The target is a protein from an Acidimicrobiaceae bacterium, annotated as containing an electron transfer flavoprotein alpha/beta-subunit N-terminal domain. Its site consists of an exposed strand and a neighbouring helix, with a largely hydrophobic surface between them.

Target sequence: MEITWDVIDSHAYQFRNIGVKADTSVLVLGDRSSEPSIRDVARLALQSIGAPVVEVLSTAAFSGETQYENFTTELVSSCFSSSDYVIDCTIEKLTRNLDLDSIERSGTQIFVEGENTWIPVGETAKHR

The starting design, a 64-residue minibinder: MRAELEKDRDYLEAKLELIRNGELRPEDNRIYVLGLEIEANNPEIMERYLKRLIPVFDKELERQ

Modelled complex:
């Protein structure tokens, strides 16, 4: 996969359109099994805006095995609520497994990638 | 699992203290807890996340 300045600029334009500015904190969510290129494009686009970025890579936390599944979910939710925006770059769209109402009630907005377009997480599942 | 949670909480507190003292090196801007790898592009953002994460661990330790 090829990352070009045209691709980076396209994603930066979209982030600006949803409200990302230099004083906007953004969490970029990834997983280790996935294509790193969309995560890299998002990070570079956010850097071009000057927005503070935290990158979170999930390895096994969302799949929590046993008695700690609720704690792991609470930990992830606390990370999301610490940012203004969450950009879900995971292949499995891991944000779909979370209590989105609670996170969005804190003011955090969550977007997922679909065909090089950033779509609010609530819109991706409702067309079916 | 309690001992692991206490170890992770102490790890996070130690990182927070290093940031507050100006002792965290730029190459150490990454933390790993419970299968999450968290990397911030500056110490101020990392501090914000640590301040939110530590109470979550404290709450779980009280539950156990």
């Amino acid at each position: 996969m090829e990352i070009t300045w045209d691709v980076i600029d396209s994603h930066a334009y979209q982030f600006r359109n949803i409200g990302v500015k230099a004083d906007t904190s953004v969490l970029v969510l990834g997983d280790r099994s996935s294509e790193p290129s969309i995560r890299d494009v998002a990070r570079l686009a956010l850097q071009s805006i000057g927005a503070p970025v935290v990158e979170v890579l999930s390895t096994a936390a969302f799949s929590g095995e046993t008695q700690y599944e609720n704690f792991t979910t609470e930990l992830v939710s606390s990370c999301f609520s610490s940012s203004d925006y969450v950009i879900d770059c995971t292949i499995e769209k891991l944000t779909r497994n979370l209590d989105l109402d609670s996170i969005e009630r804190s003011g955090t907005q969550i977007f997922v990638e679909g065909e090089n377009t950033w779509i609010p997480v609530g819109e991706t599942a409702k067309h079916r | 699992m309690r001992a692991e949670l206490e170890k992770d909480r102490d790890y996070l507190e130690a990182k927070l203290e290093l940031i507050r003292n100006g002792e965290l090196r730029p190459e150490d801007n990454r933390i790993y807890v419970l299968g999450l790898e968290i990397e911030a592009n500056n110490p101020e953002i990392m501090e914000r996340y640590l301040k939110r994460l530590i109470p979550v661990f404290d709450k779980e330790l009280e539950r156990q």

All structures and outcomes here were computed rather than measured. The binder paired its second strand with target residues Val53 to Thr59 and laid its second helix against the target helix carrying Phe71, Leu75 and Cys79. Each step made substitutions in the template, meaning the best design so far.

## Step 1: E37H+F57Y

On the binder's strand, Glu37 formed a salt bridge with target Arg32 and paired backbones with Leu57. On its helix, Phe57 touched target Phe71 and Leu75. With E37H+F57Y, predicted binding improved, and this became the template.

His37 kept the backbone bond, lost the salt bridge and touched target Thr59, while Tyr57 kept both hydrophobic partners. The salt bridge seemed dispensable, though neither substitution could be credited alone.

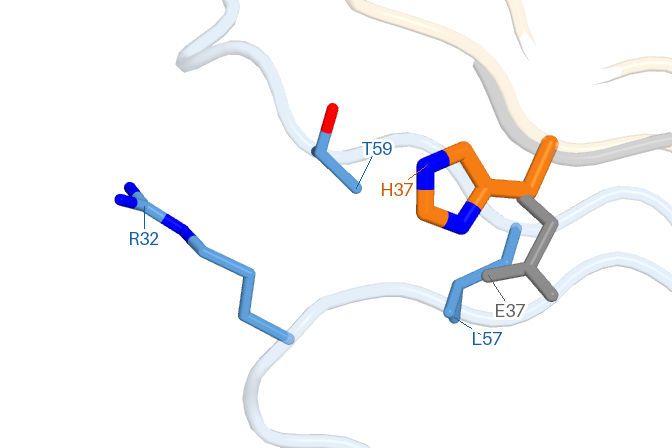
E37H beside target Arg32, Leu57 and Thr59, with the old side chain gray, the new one orange and target residues blue. The close-ups each come from a single predicted structure, whose polar contacts are dashed; the description keeps to bonds found in a majority of the models.

## Step 2: N42D

Binder Asn42, in the loop after the strand, grazed target Pro52. My guess from the prediction was that N42D strengthened binding, and it was kept.

Asp42 made no stable contact, although binder Ala40 now met target Val54. Any benefit was probably indirect.

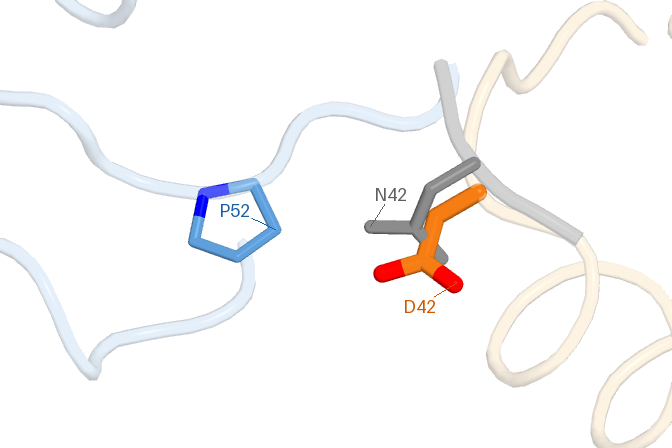
N42D near target Pro52.

## Step 3: I45Y

Ile45, on the binder's second helix, rested on target Pro52 and Val54. Per the run, I45Y appeared to compromise modelled binding, so the template stood.

The tyrosine also reached target Ser25 and Val53 and hydrogen-bonded to Ser83, but the binder shifted. The larger ring may not have fitted these surroundings without disturbing other contacts.

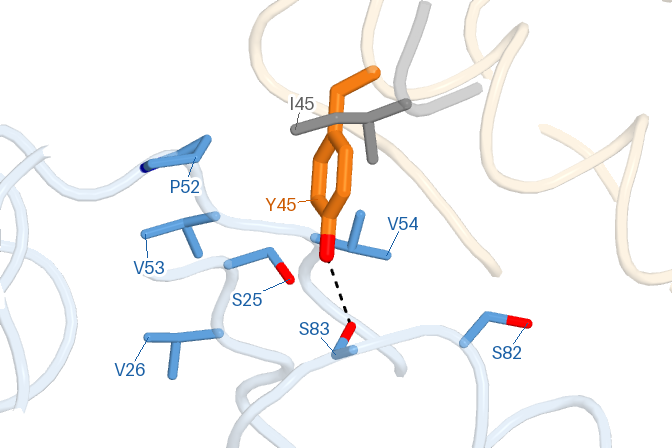
I45Y among target Ser25, Pro52, Val54 and Ser83.

## Step 4: L34N+L36F+Y49F

The binder's loop residue Leu34 touched target Tyr68, and its strand residue Leu36 touched Val56 and Leu75. Its helical Tyr49 lay against target Leu27, Val54, Cys79 and Ser82 and hydrogen-bonded to Ser83. With these substitutions, the modelled binder may well have bound less avidly, and they were dropped.

Asn34 moved to target Phe71, Phe36 left Leu75 and reached Phe62, and Phe49 lacked the hydroxyl for the Ser83 bond. Their effects could not be separated.

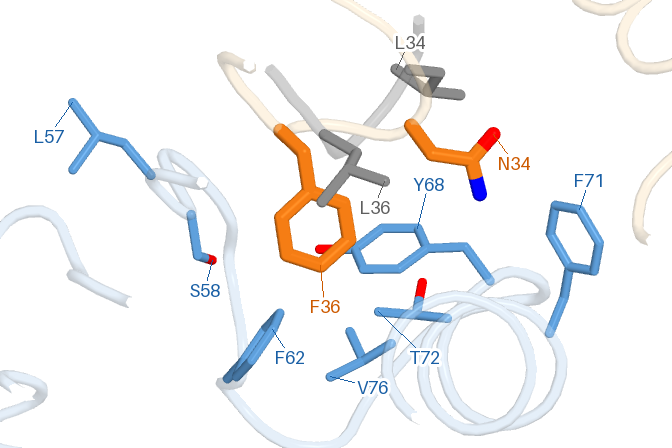
L36F and L34N near target Phe62, Tyr68, Phe71 and Val76.

## Step 5: M1A+G35L+L36K

The binder's terminal Met1 touched target Gln67 and Phe71, its loop Gly35 hydrogen-bonded through the backbone to Thr59 and Tyr68, and its Leu36 touched Val56 and Leu75. Carrying these substitutions, the binder was severely impaired in predicted binding, and the template stayed.

No reliable placement emerged. Burying a charged lysine among hydrophobic residues was a plausible cause, though it was not tested alone.

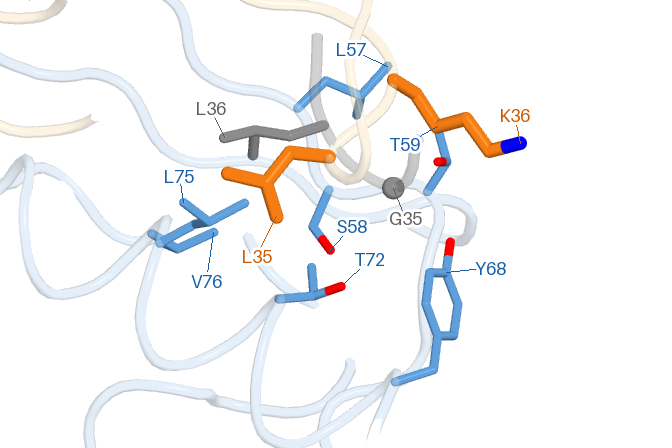
G35L and L36K laid onto the template's pose, near target Thr59, Tyr68 and Leu75.

## Step 6: L36T+R48E

Binder Leu36 bridged target Val56 and Leu75, while the binder's helical Arg48 only brushed Ser25 and Ser82. With L36T+R48E, computed binding weakened, and the pair was discarded.

Both new residues made only glancing contacts. Short, polar threonine probably underfilled the leucine's space, though the charge reversal could also have mattered.

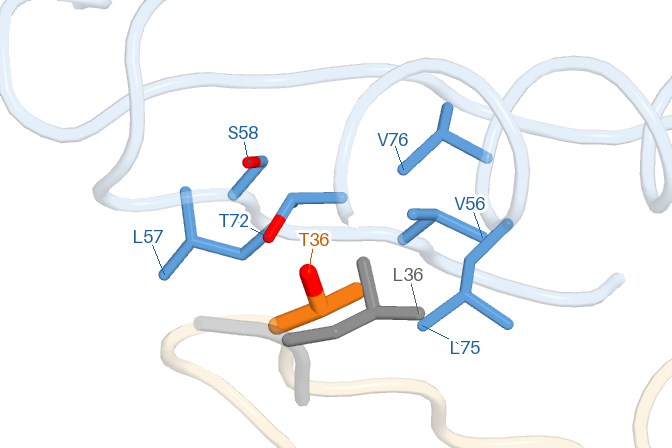
L36T near target Val56, Thr72, Leu75 and Val76.

## Step 7: L36F

Here binder Leu36, between target Val56 and Leu75, changed alone. My reading of the prediction was that L36F greatly weakened binding, so leucine stayed.

The binder could not be placed with confidence. A rigid ring may have been awkward here, although step 4 had accommodated it, at some overall cost, alongside other substitutions.

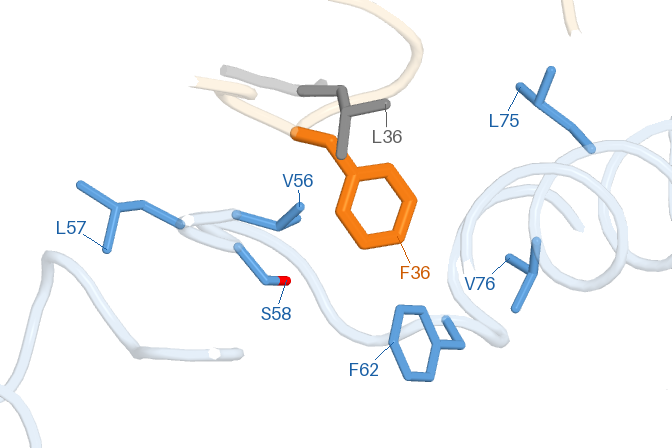
L36F near target Val56, Phe62, Leu75 and Val76.

## Step 8: R48L+Y49M+V56Y

Along the binder's helix, Arg48 skimmed target Ser25 and Ser82, Tyr49 covered the patch around target Val54 and Cys79, and binder Val56 met target Phe71, Glu74 and Leu75. Per the run, the trio appeared to compromise predicted binding and was not kept.

Leu48 stayed peripheral, Met49 retained only target Val54 and Cys79, and Tyr56 touched target Glu74 and Ser78. Losing valine's hydrophobic fit against the target helix may have contributed.

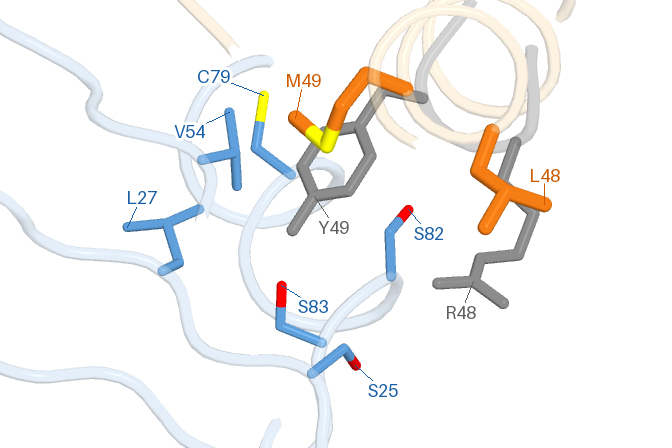
Y49M and R48L near target Ser25, Val54, Cys79 and Ser82.

## Step 9: L36F+Y49R+Q64H

Binder Leu36 and Tyr49 both sat between the target's strand and helix, while the terminal Gln64 grazed target Gln67. With these substitutions, the binder was expected to bind far less avidly, and the template remained.

There was no dependable pose to interpret. L36F alone had produced a large loss, so the other substitutions could not be judged.

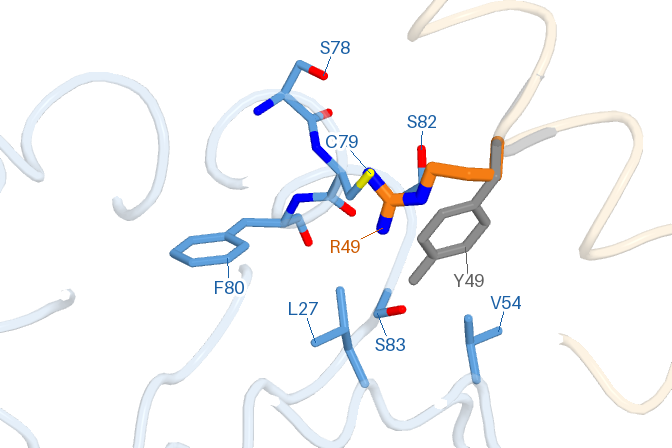
Y49R laid onto the template's pose, near target Leu27, Val54 and Cys79.

## Step 10: H37Q

Binder His37 paired backbones with target Leu57 and leaned on Thr59. Carrying H37Q, the binder was impaired in predicted binding relative to the template, which stayed.

Gln37 kept the pairing but leaned on target Leu57, and binder Leu36 lost target Val56. The side chain seemed to matter even with the backbone bond intact.

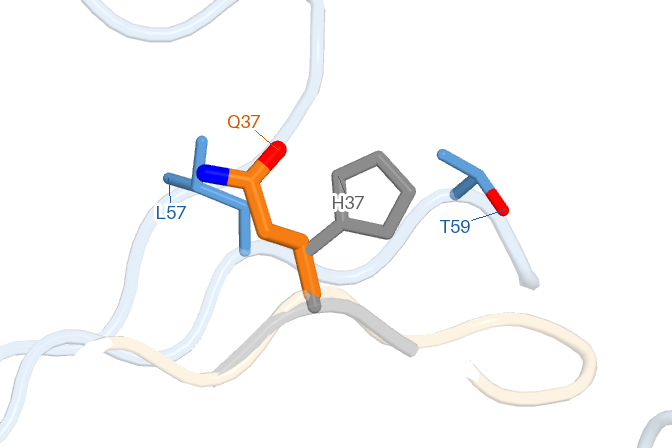
H37Q beside target Leu57 and Thr59.

## Step 11: L36M

Binder Leu36, against target Val56 and Leu75, became a longer, unbranched hydrophobe. With L36M, modelled binding weakened, and leucine was retained.

Met36 kept target Val56 but traded Leu75 for Phe62 and Val76, and the preceding binder loop changed partners. This suggested that leucine's shape mattered along with its hydrophobicity.

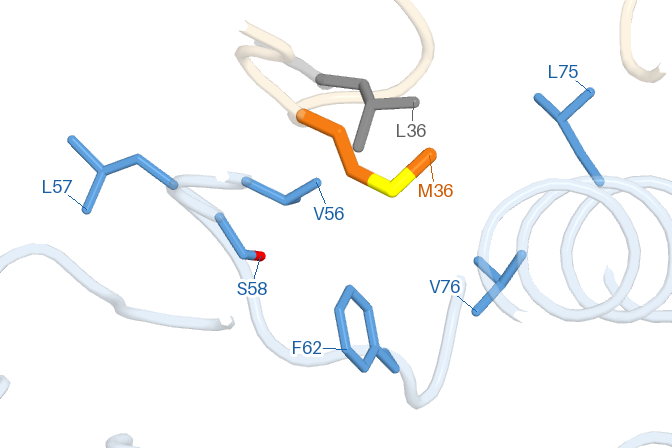
L36M among target Val56, Phe62, Leu75 and Val76.

## Step 12: H37K

Binder His37, beside target Leu57 and Thr59, became positively charged lysine. My guess from the model was that H37K left binding about unchanged, and the template kept histidine.

Lys37 held the backbone bond and leaned on target Leu57, as glutamine had. The Thr59 contact therefore seemed optional, and contacts did not clearly explain why lysine fared better.

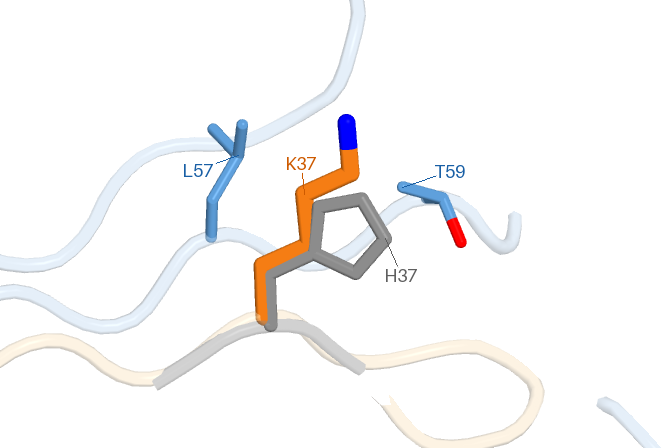
H37K beside target Leu57 and Thr59.

## Step 13: H37D

The same histidine, beside target Leu57 and Thr59, next became negatively charged aspartate. Per the run, H37D appeared to compromise computed binding and was dropped.

Asp37 kept the pairing, but binder Leu34 and Gly35 lost target Tyr68. This acidic target may have preferred a residue able to carry positive charge here, although neither histidine nor lysine showed a salt bridge.

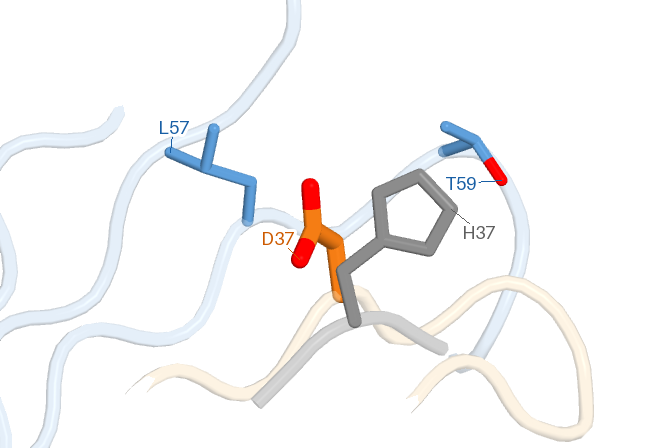
H37D beside target Leu57 and Thr59.

## Step 14: L53M

Leu53, on the binder's helix, sat against target Leu75 and Cys79. With L53M, the modelled binder may well have bound much as before, and the template was unchanged.

Met53 kept both partners, suggesting that this spot accepted a flexible hydrophobe of similar size.

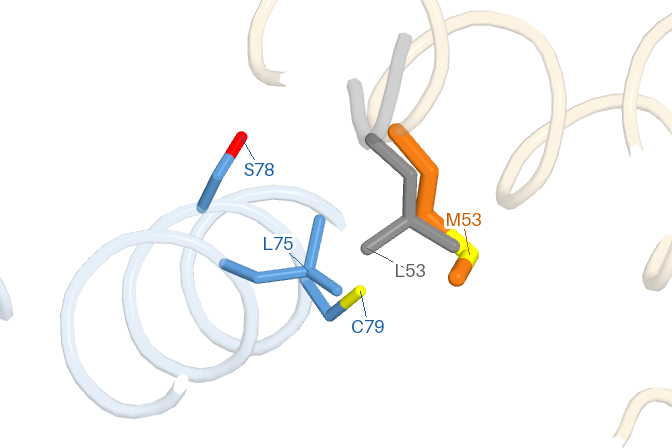
L53M against target Leu75, Ser78 and Cys79.

## Step 15: Y49V

Binder Tyr49 touched target Leu27, Val54, Cys79 and Ser82 and hydrogen-bonded to Ser83. Carrying Y49V, the binder was improved in predicted binding and became the template.

Val49 touched only target Val54, but binder Asn41 gained hydrogen bonds to the backbone of target Val53, and binder Asp42 met Pro52. A compact residue may have let that loop settle closer. Backbone pairing at Asn41 had also appeared in weaker variants, so it was not the whole explanation.

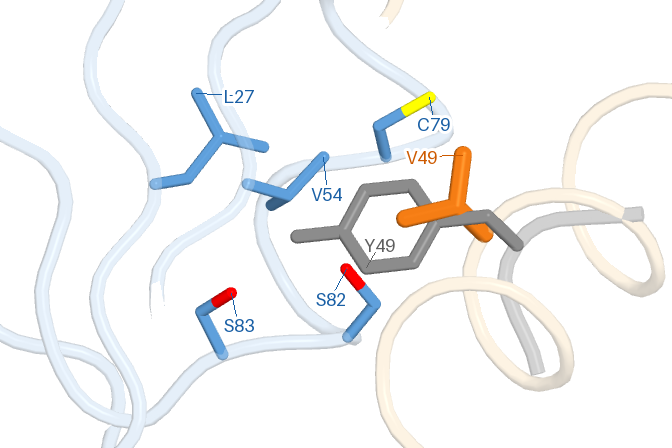
Y49V near target Leu27, Val54, Cys79 and Ser83.

## Step 16: N29L+I45Y+R52G

The binder's loop residue Asn29 had no lasting contact. On its helix, Ile45 touched target Val53 and Val54, and Arg52 touched target Ser78 and Ser81. With N29L+I45Y+R52G, predicted binding improved, and all three were carried forward.

Tyr45 spread over the target around Ser25 and Pro52, hydrogen-bonding to Ser83 and the backbones of Val26 and Leu27. The Gly52 backbone bonded to target Ser78, while Leu29 stayed off the interface. Smaller residues at binder positions 49 and 52 may have made room that tyrosine lacked in step 3, but no variant isolated this.

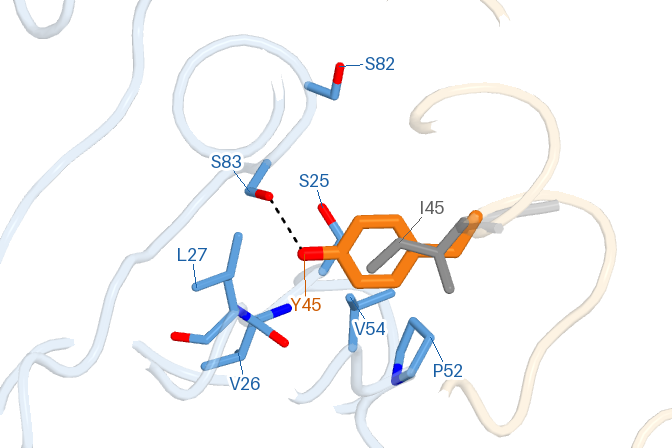
I45Y among target Ser25, Val26, Leu27 and Ser83.

## Step 17: L5F+G35Q+Y45L

Leu5, on the binder's first helix, touched target Phe71. Binder Gly35 bonded to target Thr59 and Tyr68, and Tyr45 to target Val26, Leu27 and Ser83. My reading of the prediction was that the trio left binding about the same, so the template stood.

Phe5 added target Tyr68, and Gln35 kept the backbone pairing while reaching target Phe71, Thr72 and Leu75. Leu45 retained much of the packing without the hydrogen bonds. Gains and losses may have cancelled.

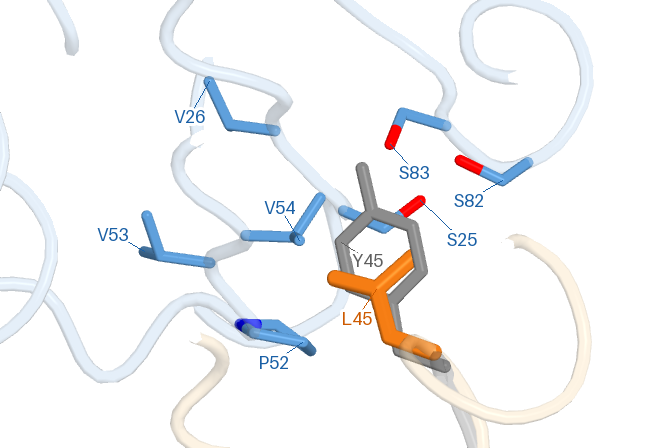
Y45L among target Ser25, Pro52, Val54 and Ser83.

## The resulting design

The best design came from step 16 and carried N29L+E37H+N42D+I45Y+Y49V+R52G+F57Y. It was predicted to bind far better than the start.

Its sequence: MRAELEKDRDYLEAKLELIRNGELRPEDLRIYVLGLHIEANDPEYMERVLKGLIPVYDKELERQ

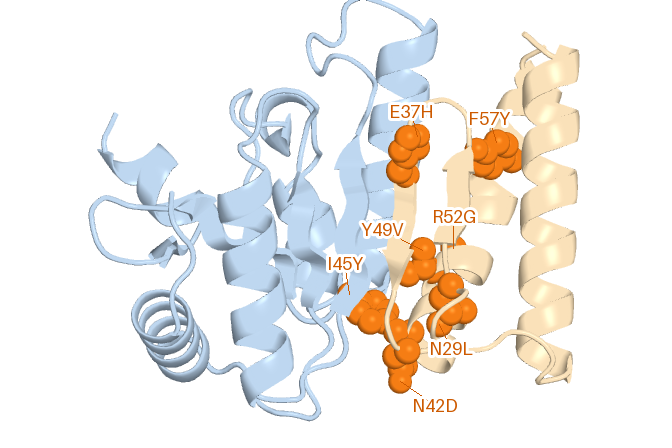
The final complex, with the target pale blue, the binder pale orange and side chains that differ from the start as orange spheres.

The predictions favored a binder whose residues 35 to 41 paired with the target's exposed strand, while Leu53, Val56 and an aromatic residue at 57 on the binder's helix covered target Phe71, Leu75 and Cys79. Methionine also served at binder position 53.

Elsewhere on the binder, they favored leucine at 36, histidine or lysine at 37, aspartate at 42 and compact valine at 49. Tyrosine at 45 appeared in an improved design only alongside smaller neighbours. They argued against glutamine or aspartate at 37, tyrosines at both 45 and 49, and above all replacing Leu36, since every variant that did so was predicted to bind more weakly.